The target is a cytochrome c oxidase copper chaperone from a flowering plant (Mesangiospermae), or possibly one domain of it. The site in question spans helices and neighbouring loops, and mixes charged side chains with hydrophobic ones. The binder is a 119-residue nanobody.

Target sequence: MGNAASVTSDAPDSAEEAGQAPAADTKPKKKICCACPDTKKLRDECIVQHGEDACGKWIEAHRQCLRAEGFKV

Starting nanobody: EVQLVESGGGLVQPGGSLTLSCAASGFTVSYNLMAWYRQAPGKKRELVAGITDGGSTSYMDSVKGRFTISRDNAKNSVYLQMNSLRAEDTAVYYCAALVDYEDGLEFYWGQGTLVTVSS

Modelled complex:
């Protein structure tokens, strides 16, 4: 009494990985004055109320957002 | 090139009023934090008033209710209306801009305009 081997099935249906976009040296789409408006608002409101020396946290947060947008700050 | 040119200072009696003006070139005032500072003889420079690109304003406590910062975007200019002036307001007043560049945040200053409040 033998078992037949299971059928082989070669479905050529494979989910292709989405091709990665080539890494491009992309300039930011906005001018630096106008990028990252939320962090800019928080930084500038702190500075106008307390002076820049008290606002290092917000200055750094805005700098990090600008870096994510492609600025080399 | 960034330039800030102040005007409007002068001699005024206590209780009087002056309007300071700051004409800017080389950048757009409406995109940047603009401020007025002052420095009296023998004292550190102090922040008097500021206006953000969103139009939020702030004032030092001793000038609240007497001074008003404003801007005119069409003229690329910032103003300080000073009312109910007192001898303690005597100082050189400076217009300042805080401008983002790709290599950092920079402070720019005008030449200053003298306000003297004397009885």
């Amino acid at each position: 009494m033998g078992n037949a081997a299971s059928v082989t099935s070669d479905a050529p249906d494979s989910a292709e990985e989405a091709g990665q976009a080539p890494a491009a040296d992309t300039k930011p789409k906005k001018k630096i004055c106008c990028a990252c408006p939320d962090t800019k608002k928080l930084r500038d409101e702190c500075i106008v109320q307390h002076g820049e020396d008290a606002c290092g946290k917000w200055i750094e947060a805005h700098r990090q957002c600008l870096r994510a947008e492609g600025f080399k700050v | 090139e960034v330039q800030l040119v102040e005007s409007g200072g002068g001699l005024v009696q206590p209780g009087g009023s002056l309007t300071l003006s700051c004409a800017a070139s080389g950048f757009t005032v409406s995109y940047n934090l603009m401020a007025w500072y002052r420095q009296a003889p023998g004292k550190k420079r102090e922040l008097v008033a500021g206006i953000t690109d969103g139009g939020s304003t702030s004032y030092m406590d001793s000038v609240k209710g007497r001074f008003t910062i404003s801007r005119d975007n069409a003229k690329n200019s910032v103003y300080l209306q000073m009312n109910s002036l007192r001898a303690e307001d005597t100082a050189v007043y400076y217009c300042a801009a805080l401008v983002d560049y790709e290599d950092g945040l920079e402070f720019y200053w005008g030449q200053g305009t003298l306000v003297t409040v004397s009885s």

Every structure and outcome here is computed, with nothing measured in a lab. Residues are numbered sequentially along each chain, not by an antibody scheme. Each variant is built on, and compared with, the best design so far, called the parent.

At the start, the binder's CDR1 rests Tyr31 on target Cys33 and Cys34, and Leu33 on target Asp44, Ile47 and Val48. CDR2 follows the same helix, with Asp53 forming a salt bridge to target Lys40. In CDR3, Asp100 pairs with target Arg43.

## Variant 1: Leu98Tyr

Leu98Tyr is expected to leave the complex about as stable as before. In CDR3, leucine lies against target Ile47. Tyrosine keeps that contact and reaches target Glu52, while binder Ser58 gains a hydrogen bond to the backbone of target Val48. Extra contacts need not make a better design, and the parent stays.

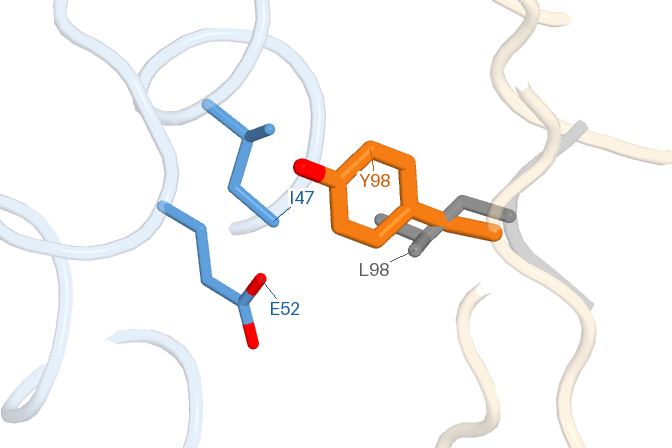
Leu98Tyr, with the old side chain in gray, the new one in orange, and target Ile47 and Glu52 in blue. Dashes in these pictures mark polar contacts in a single prediction; the discussion ignores those that don't recur across predictions.

## Variant 2: Ile51Leu + Glu102Gln

What Ile51Leu + Glu102Gln does to predicted binding is leave it much as it is. Either side chain at CDR2 position 51 only grazes target Val48, and CDR3 position 102 stays loosely beside target Ile32, Lys72 and Val73. Such marginal contacts probably leave little for conservative mutations to alter. Neither is kept.

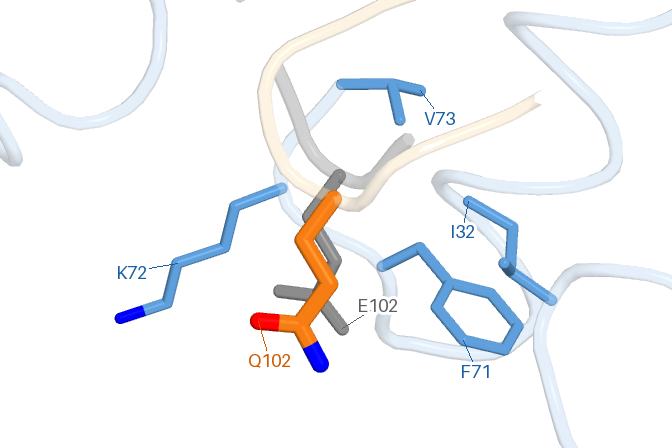
Glu102Gln beside target Ile32, Phe71, Lys72 and Val73.

## Variant 3: Val29Ile + Glu102Asp

The Val29Ile + Glu102Asp variant is predicted to gain affinity. CDR1 position 29 has no lasting target contact in either form, and the shorter Asp102 merely brushes target Lys72 and Val73. Around target Val48, binder Thr52 gains packing and Ser58 a hydrogen bond, while framework Leu47 loses contact. These changes do not clearly explain the gain or single out either mutation. Both enter the new parent.

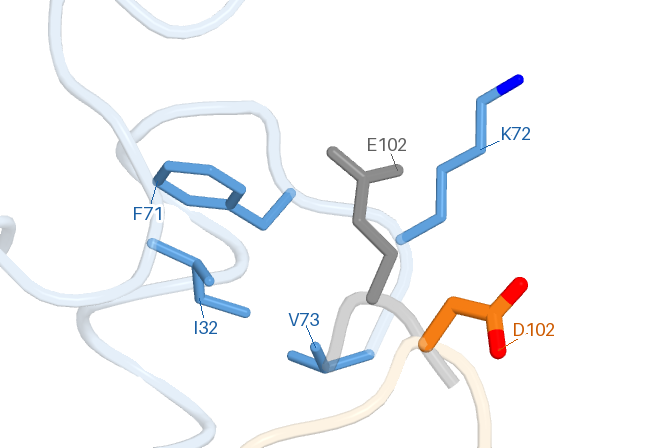
Glu102Asp beside target Ile32, Phe71, Lys72 and Val73.

## Variant 4: Ser58Leu

Ser58Leu is expected to leave the strength of the complex unchanged. The CDR2 serine touches target Val48 and Gln49 and hydrogen bonds to the Val48 backbone. Leucine gives up that bond but extends to target Glu45. The pose shifts, with framework Tyr37 and Leu47 gaining contacts as binder Leu33 and Thr52 lose some. The trade appears even, and serine stays.

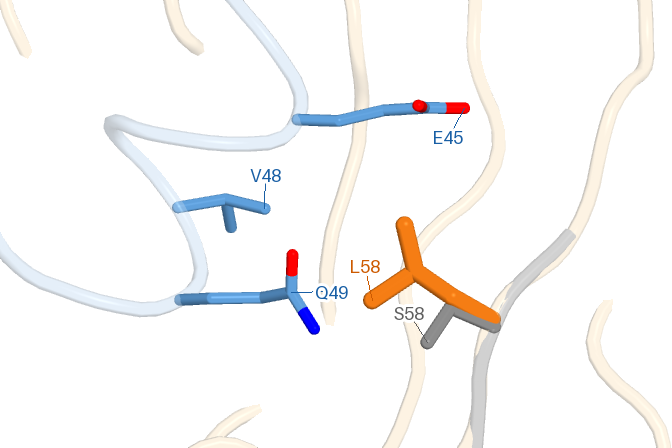
Ser58Leu near target Glu45, Val48 and Gln49, with the old binder laid onto the new pose.

## Variant 5: Leu105Ile

What Leu105Ile does to modelled binding is weaken it. The CDR3 leucine sits against target Arg43 and Ile59, whereas isoleucine meets target Arg63 instead. Branching closer to the backbone may make it a poorer fit for the original spot. Binder Leu98 moves from target Ile47 to Arg43, and Asp102 engages target Phe71 and Lys72, but this does not rescue the variant. Leucine is retained.

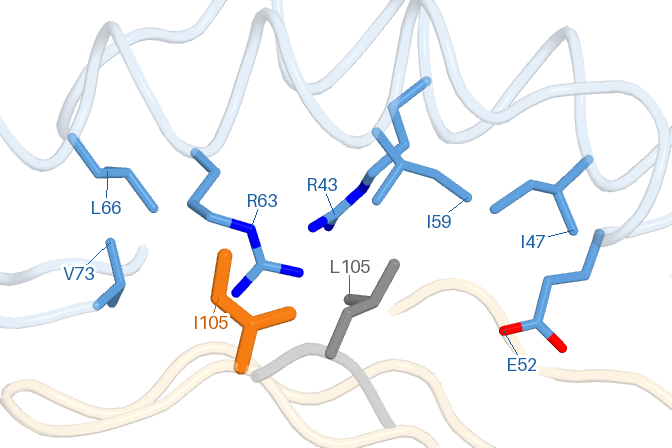
Leu105Ile among target residues including Arg43, Glu52, Ile59 and Arg63.

## Variant 6: Tyr31Phe + Thr57Leu

The Tyr31Phe + Thr57Leu variant is predicted to keep the parent's affinity. Phenylalanine preserves both the packing against target Cys33 and Cys34 and the backbone hydrogen bond to target Lys40, suggesting that the tyrosine hydroxyl is dispensable. In CDR2, position 57 goes from skimming target Gln49 to bonding with it through the backbone. Neither mutation is adopted.

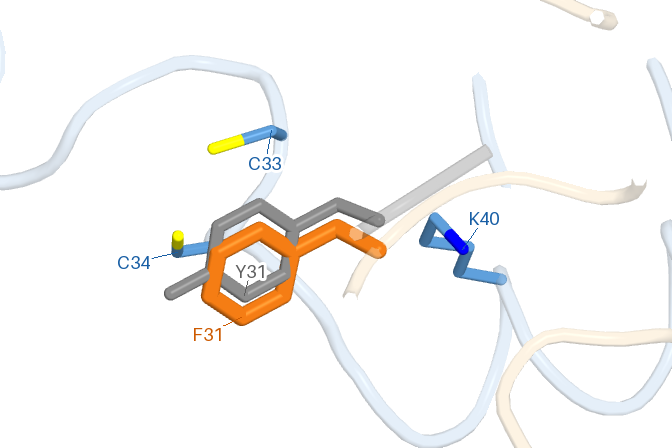
Tyr31Phe with target Cys33, Cys34 and Lys40.

## Variant 7: Tyr31Ile + Ser56Thr

Tyr31Ile + Ser56Thr is expected to weaken the complex. Isoleucine holds on to target Cys33 and Lys40 but loses Cys34. In CDR2, the hydrogen bond from Ser56 to target Glu45 gives way to faint contact with target Lys41 and Glu45. Either mutation, or their combination, could be responsible, and both are discarded.

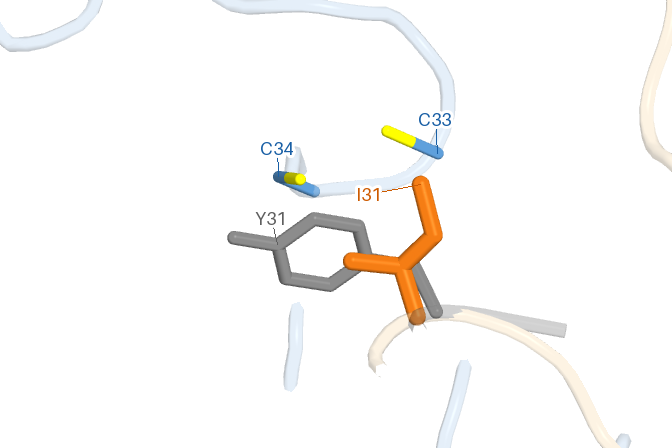
Tyr31Ile with target Cys33 and Cys34.

## Variant 8: Ser58Gly + Val99Leu

What Ser58Gly + Val99Leu does to predicted binding is strengthen it. Glycine surrenders most of serine's contact with target Val48 and Gln49, and CDR3 position 99 has no persistent target contact before or after. Elsewhere, binder Tyr37 gains a hydrogen bond to target Glu52 and binder Phe107 settles against the same residue, while Leu98 leaves target Ile47. The benefit may therefore be indirect, and cannot be assigned to one mutation. Both are carried forward.

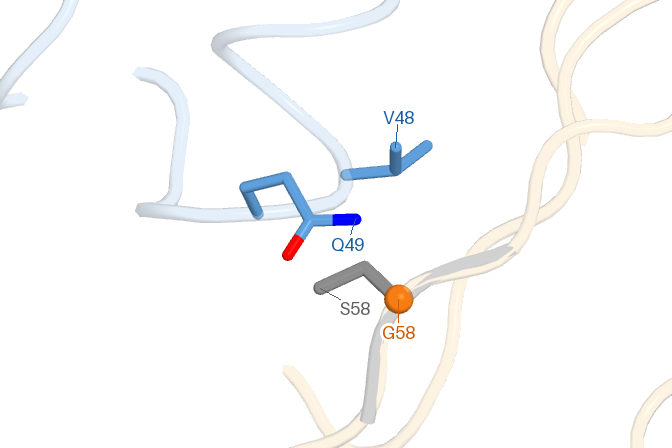
Ser58Gly near target Val48 and Gln49, with the old binder laid onto the new pose.

## Variant 9: Leu105Tyr

The Leu105Tyr variant is predicted to gain a great deal of affinity. Where leucine touches target Arg43 and Ile59, tyrosine lies against Ile59 and Glu52 and hydrogen bonds to the latter. A ring tipped with a hydroxyl plausibly suits this pairing of a hydrophobic residue and an acid.

The pose shifts too. Binder Leu98 now meets target Arg43, and Asp102 forms a backbone-to-backbone hydrogen bond with target Lys72, although binder Tyr37 releases target Glu52. This variant becomes the parent.

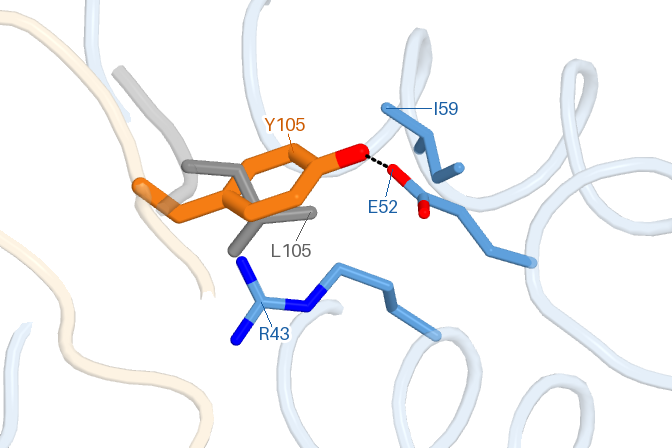
Leu105Tyr with target Arg43, Glu52 and Ile59, the old binder laid onto the new pose.

## Variant 10: Thr52Lys + Phe107His

Thr52Lys + Phe107His is expected to weaken the complex severely. In the parent, Thr52 in CDR2 nestles against target Asp44, Glu45 and Val48, and Phe107 in CDR3 leans on target Glu52. Lysine might look attractive beside two acids, but the variant cannot be placed reliably on the target, so there are no new contacts to interpret. The pair is dropped.

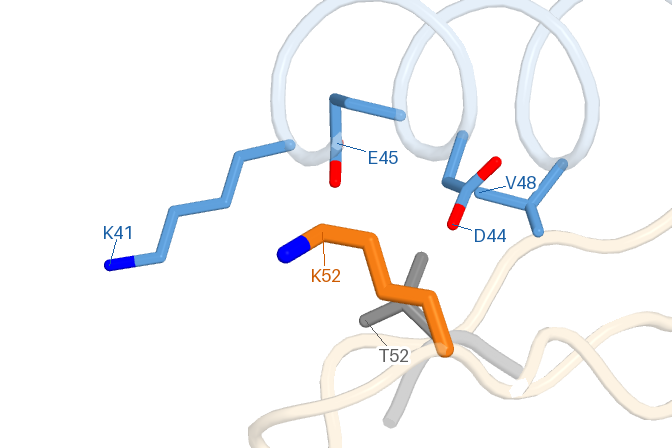
Thr52Lys with target Lys41, Asp44, Glu45 and Val48.

## Variant 11: Leu33Trp

What Leu33Trp does to computed binding is weaken it sharply. Both CDR1 side chains contact target Asp44, Ile47 and Val48, so the contacts alone do not explain the loss. One possibility is that the bulky, rigid indole fits poorly where leucine lies snugly against the helix. Leucine stays.

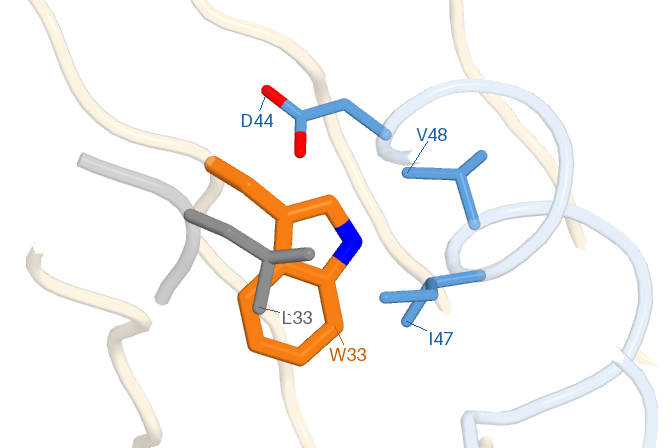
Leu33Trp against target Asp44, Ile47 and Val48.

## Variant 12: Tyr108Gln

Tyr108Gln is expected to leave the complex about as strong as the parent's. The pose shifts, but neither residue at this end of CDR3 makes sustained contact with the target, which probably explains the tolerance. The parent is unchanged.

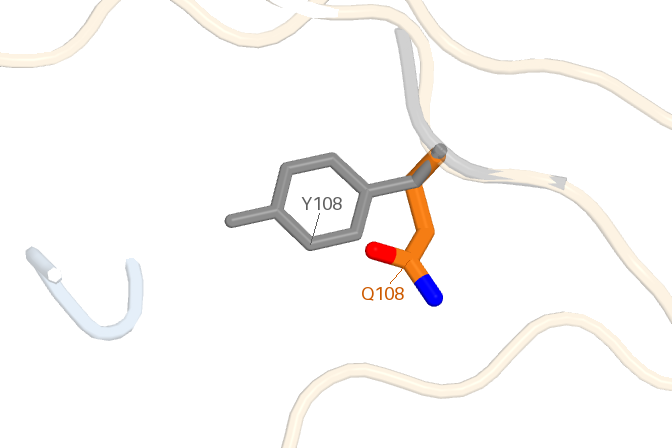
Tyr108Gln, with the old binder laid onto the new pose and no target residue near enough to draw.

## Variant 13: Asp103Tyr

The Asp103Tyr variant is predicted to keep the parent's affinity. The CDR3 aspartate rests against target Lys29, while tyrosine only skims target Lys72 and Val73. That particular contact with Lys29 seems expendable, but replacing it brings no advantage, so aspartate remains.

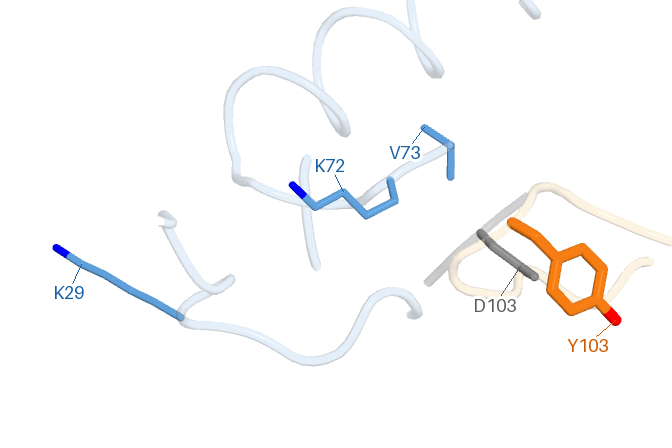
Asp103Tyr with target Lys29, Lys72 and Val73.

## Variant 14: Gly58Arg

Gly58Arg is expected to weaken the complex greatly. Arginine packs against target Val48 and Gln49, which glycine hardly reaches, and the pose shifts. Binder Phe107 gains target Ile47, but Thr57 loses its bond to target Gln49, Leu98 leaves target Arg43, and Asp102 loses its backbone bond with target Lys72.

Since an earlier parent tolerates leucine here, bulk alone is an incomplete explanation. Arginine's length or charge may be incompatible with the present pose. Glycine is kept.

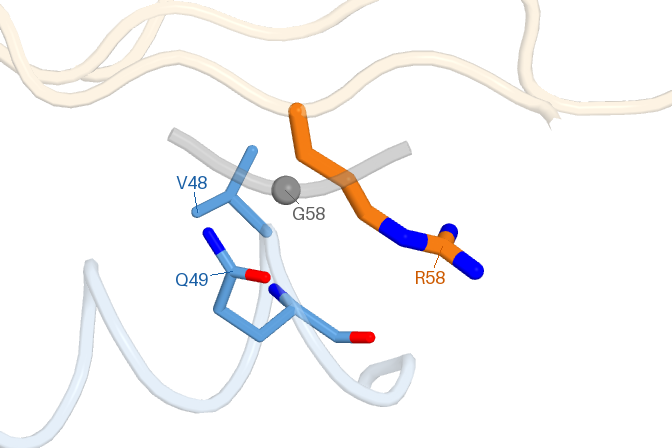
Gly58Arg beside target Val48 and Gln49.

## Variant 15: Phe107His

What Phe107His alone does to predicted binding is weaken it drastically. Histidine replaces packing against target Glu52 with a hydrogen bond, while Leu98 loses target Arg43 and Asp102 its backbone bond with target Lys72. The nonpolar ring may help position CDR3 as a whole, and it is retained. This mutation could suffice to explain variant 10, leaving the effect of Thr52Lys unknown.

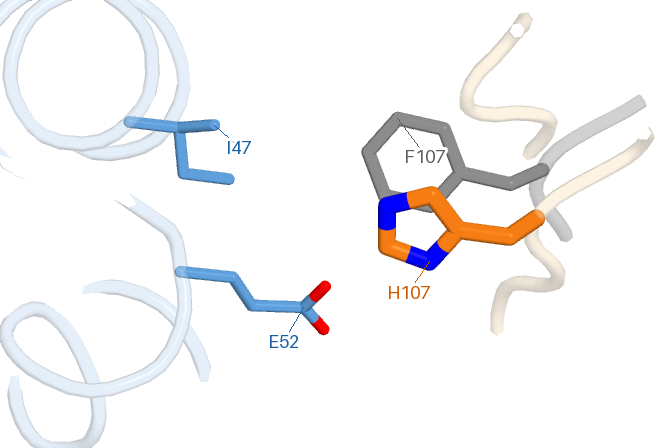
Phe107His near target Ile47 and Glu52.

## Variant 16: Tyr31Arg

The Tyr31Arg variant is predicted to match the parent's affinity. Arginine loses the packing against target Cys33 and Cys34 but retains the backbone hydrogen bond to target Lys40. An aromatic ring thus appears unnecessary here, and the lost Cys34 contact looks like a weak explanation for variant 7. Tyrosine stays.

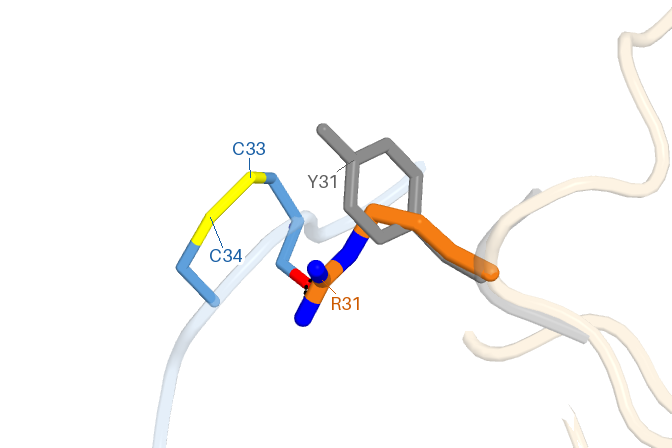
Tyr31Arg with target Cys33 and Cys34.

## Variant 17: Ser56Thr

Ser56Thr is expected to leave the complex essentially as stable. Threonine maintains the hydrogen bond to target Glu45 and adds packing there, while binder Thr57 loses its bond to target Gln49. This points toward Tyr31Ile, or the combination, as the trouble in variant 7, though the parents differ. Serine remains.

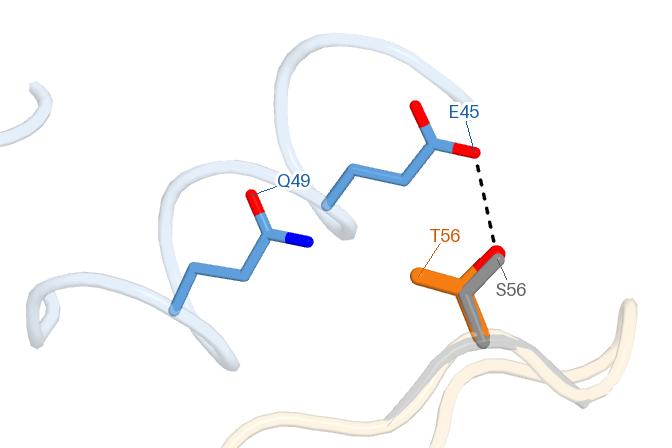
Ser56Thr near target Glu45 and Gln49.

## Variant 18: Asp102Glu + Glu106Arg

What Asp102Glu + Glu106Arg does to modelled binding is leave it roughly as it is. In a shifted pose, Glu102 lets go of target Lys30, keeps target Phe71 and Lys72, and adds a backbone bond with target Val73. Reversing the charge at CDR3 position 106 removes a salt bridge to target Lys29. These lysine contacts may matter little, or the changes may offset each other. Neither mutation is kept.

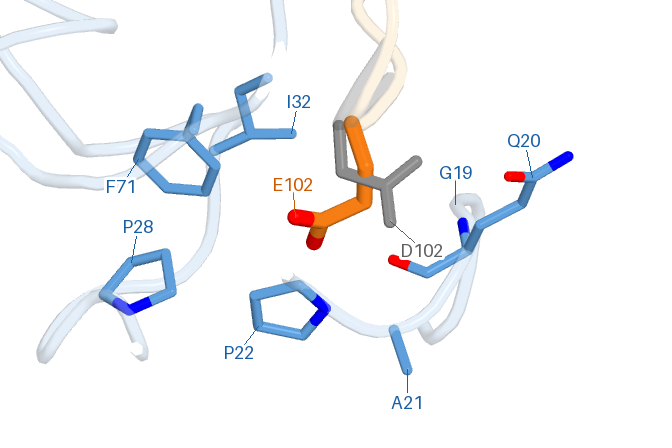
Asp102Glu with target residues including Pro28, Ile32 and Phe71, the old binder laid onto the new pose.

## Variant 19: Leu98Gln + Tyr101Phe

The Leu98Gln + Tyr101Phe variant is predicted to lose much of its affinity. Glutamine hydrogen bonds to target Arg43 in place of leucine's packing. Tyr101 in CDR3 lies along target Lys29, Lys30 and Lys31, whereas phenylalanine only grazes target Ile32 and Val73. As the pose shifts, Tyr105 gains target Arg43 and Asp102 loses its backbone bond with target Lys72. Either mutation might unsettle the loop, and the parent stands.

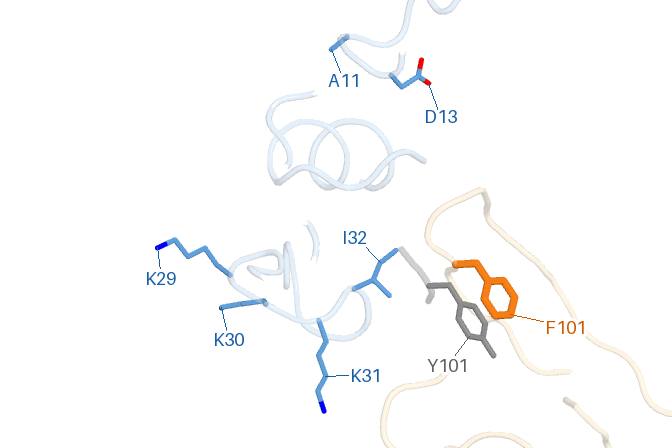
Tyr101Phe with target residues including Lys29, Lys30, Lys31 and Ile32.

## The resulting design

The best design is variant 9, which carries Val29Ile + Ser58Gly + Val99Leu + Glu102Asp + Leu105Tyr. Its predicted binding is far better than that of the starting nanobody, and its interface is modelled with confidence.

Final sequence: EVQLVESGGGLVQPGGSLTLSCAASGFTISYNLMAWYRQAPGKKRELVAGITDGGSTGYMDSVKGRFTISRDNAKNSVYLQMNSLRAEDTAVYYCAALLDYDDGYEFYWGQGTLVTVSS

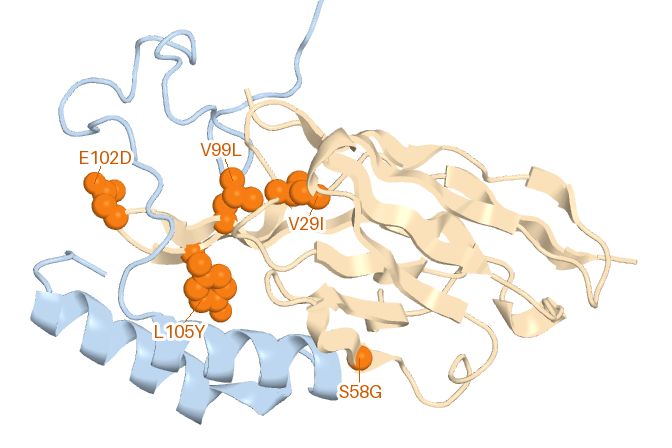
The whole final complex, with the target in pale blue, the binder in pale orange, and side chains that differ from the start as orange spheres.

## What this target wants

The predictions most clearly favor aromatic CDR3 residues around target Glu52: a tyrosine at binder position 105 that bonds to the acid while covering target Ile59, and a phenylalanine at 107. Against target Asp44, Ile47 and Val48, they favor a moderately sized hydrophobic residue, leucine, at binder position 33.

The favored design also sets Thr52 against that helix, offers target Glu45 a hydroxyl from position 56, and pairs Asp53 and Asp100 with target Lys40 and Arg43, although those salt bridges are never tested by mutation. Binder Leu98 and Tyr101 are best preserved together, and Asp102 links to the target's loops largely through its backbone. Binder positions 31, 103 and 108 accept some very different side chains without predicted benefit or cost.

The predictions disfavor tryptophan at binder position 33, arginine at 58, isoleucine at 105 and histidine at 107. Each still touches the target, so a mutation is best judged by how the whole interface fits around it.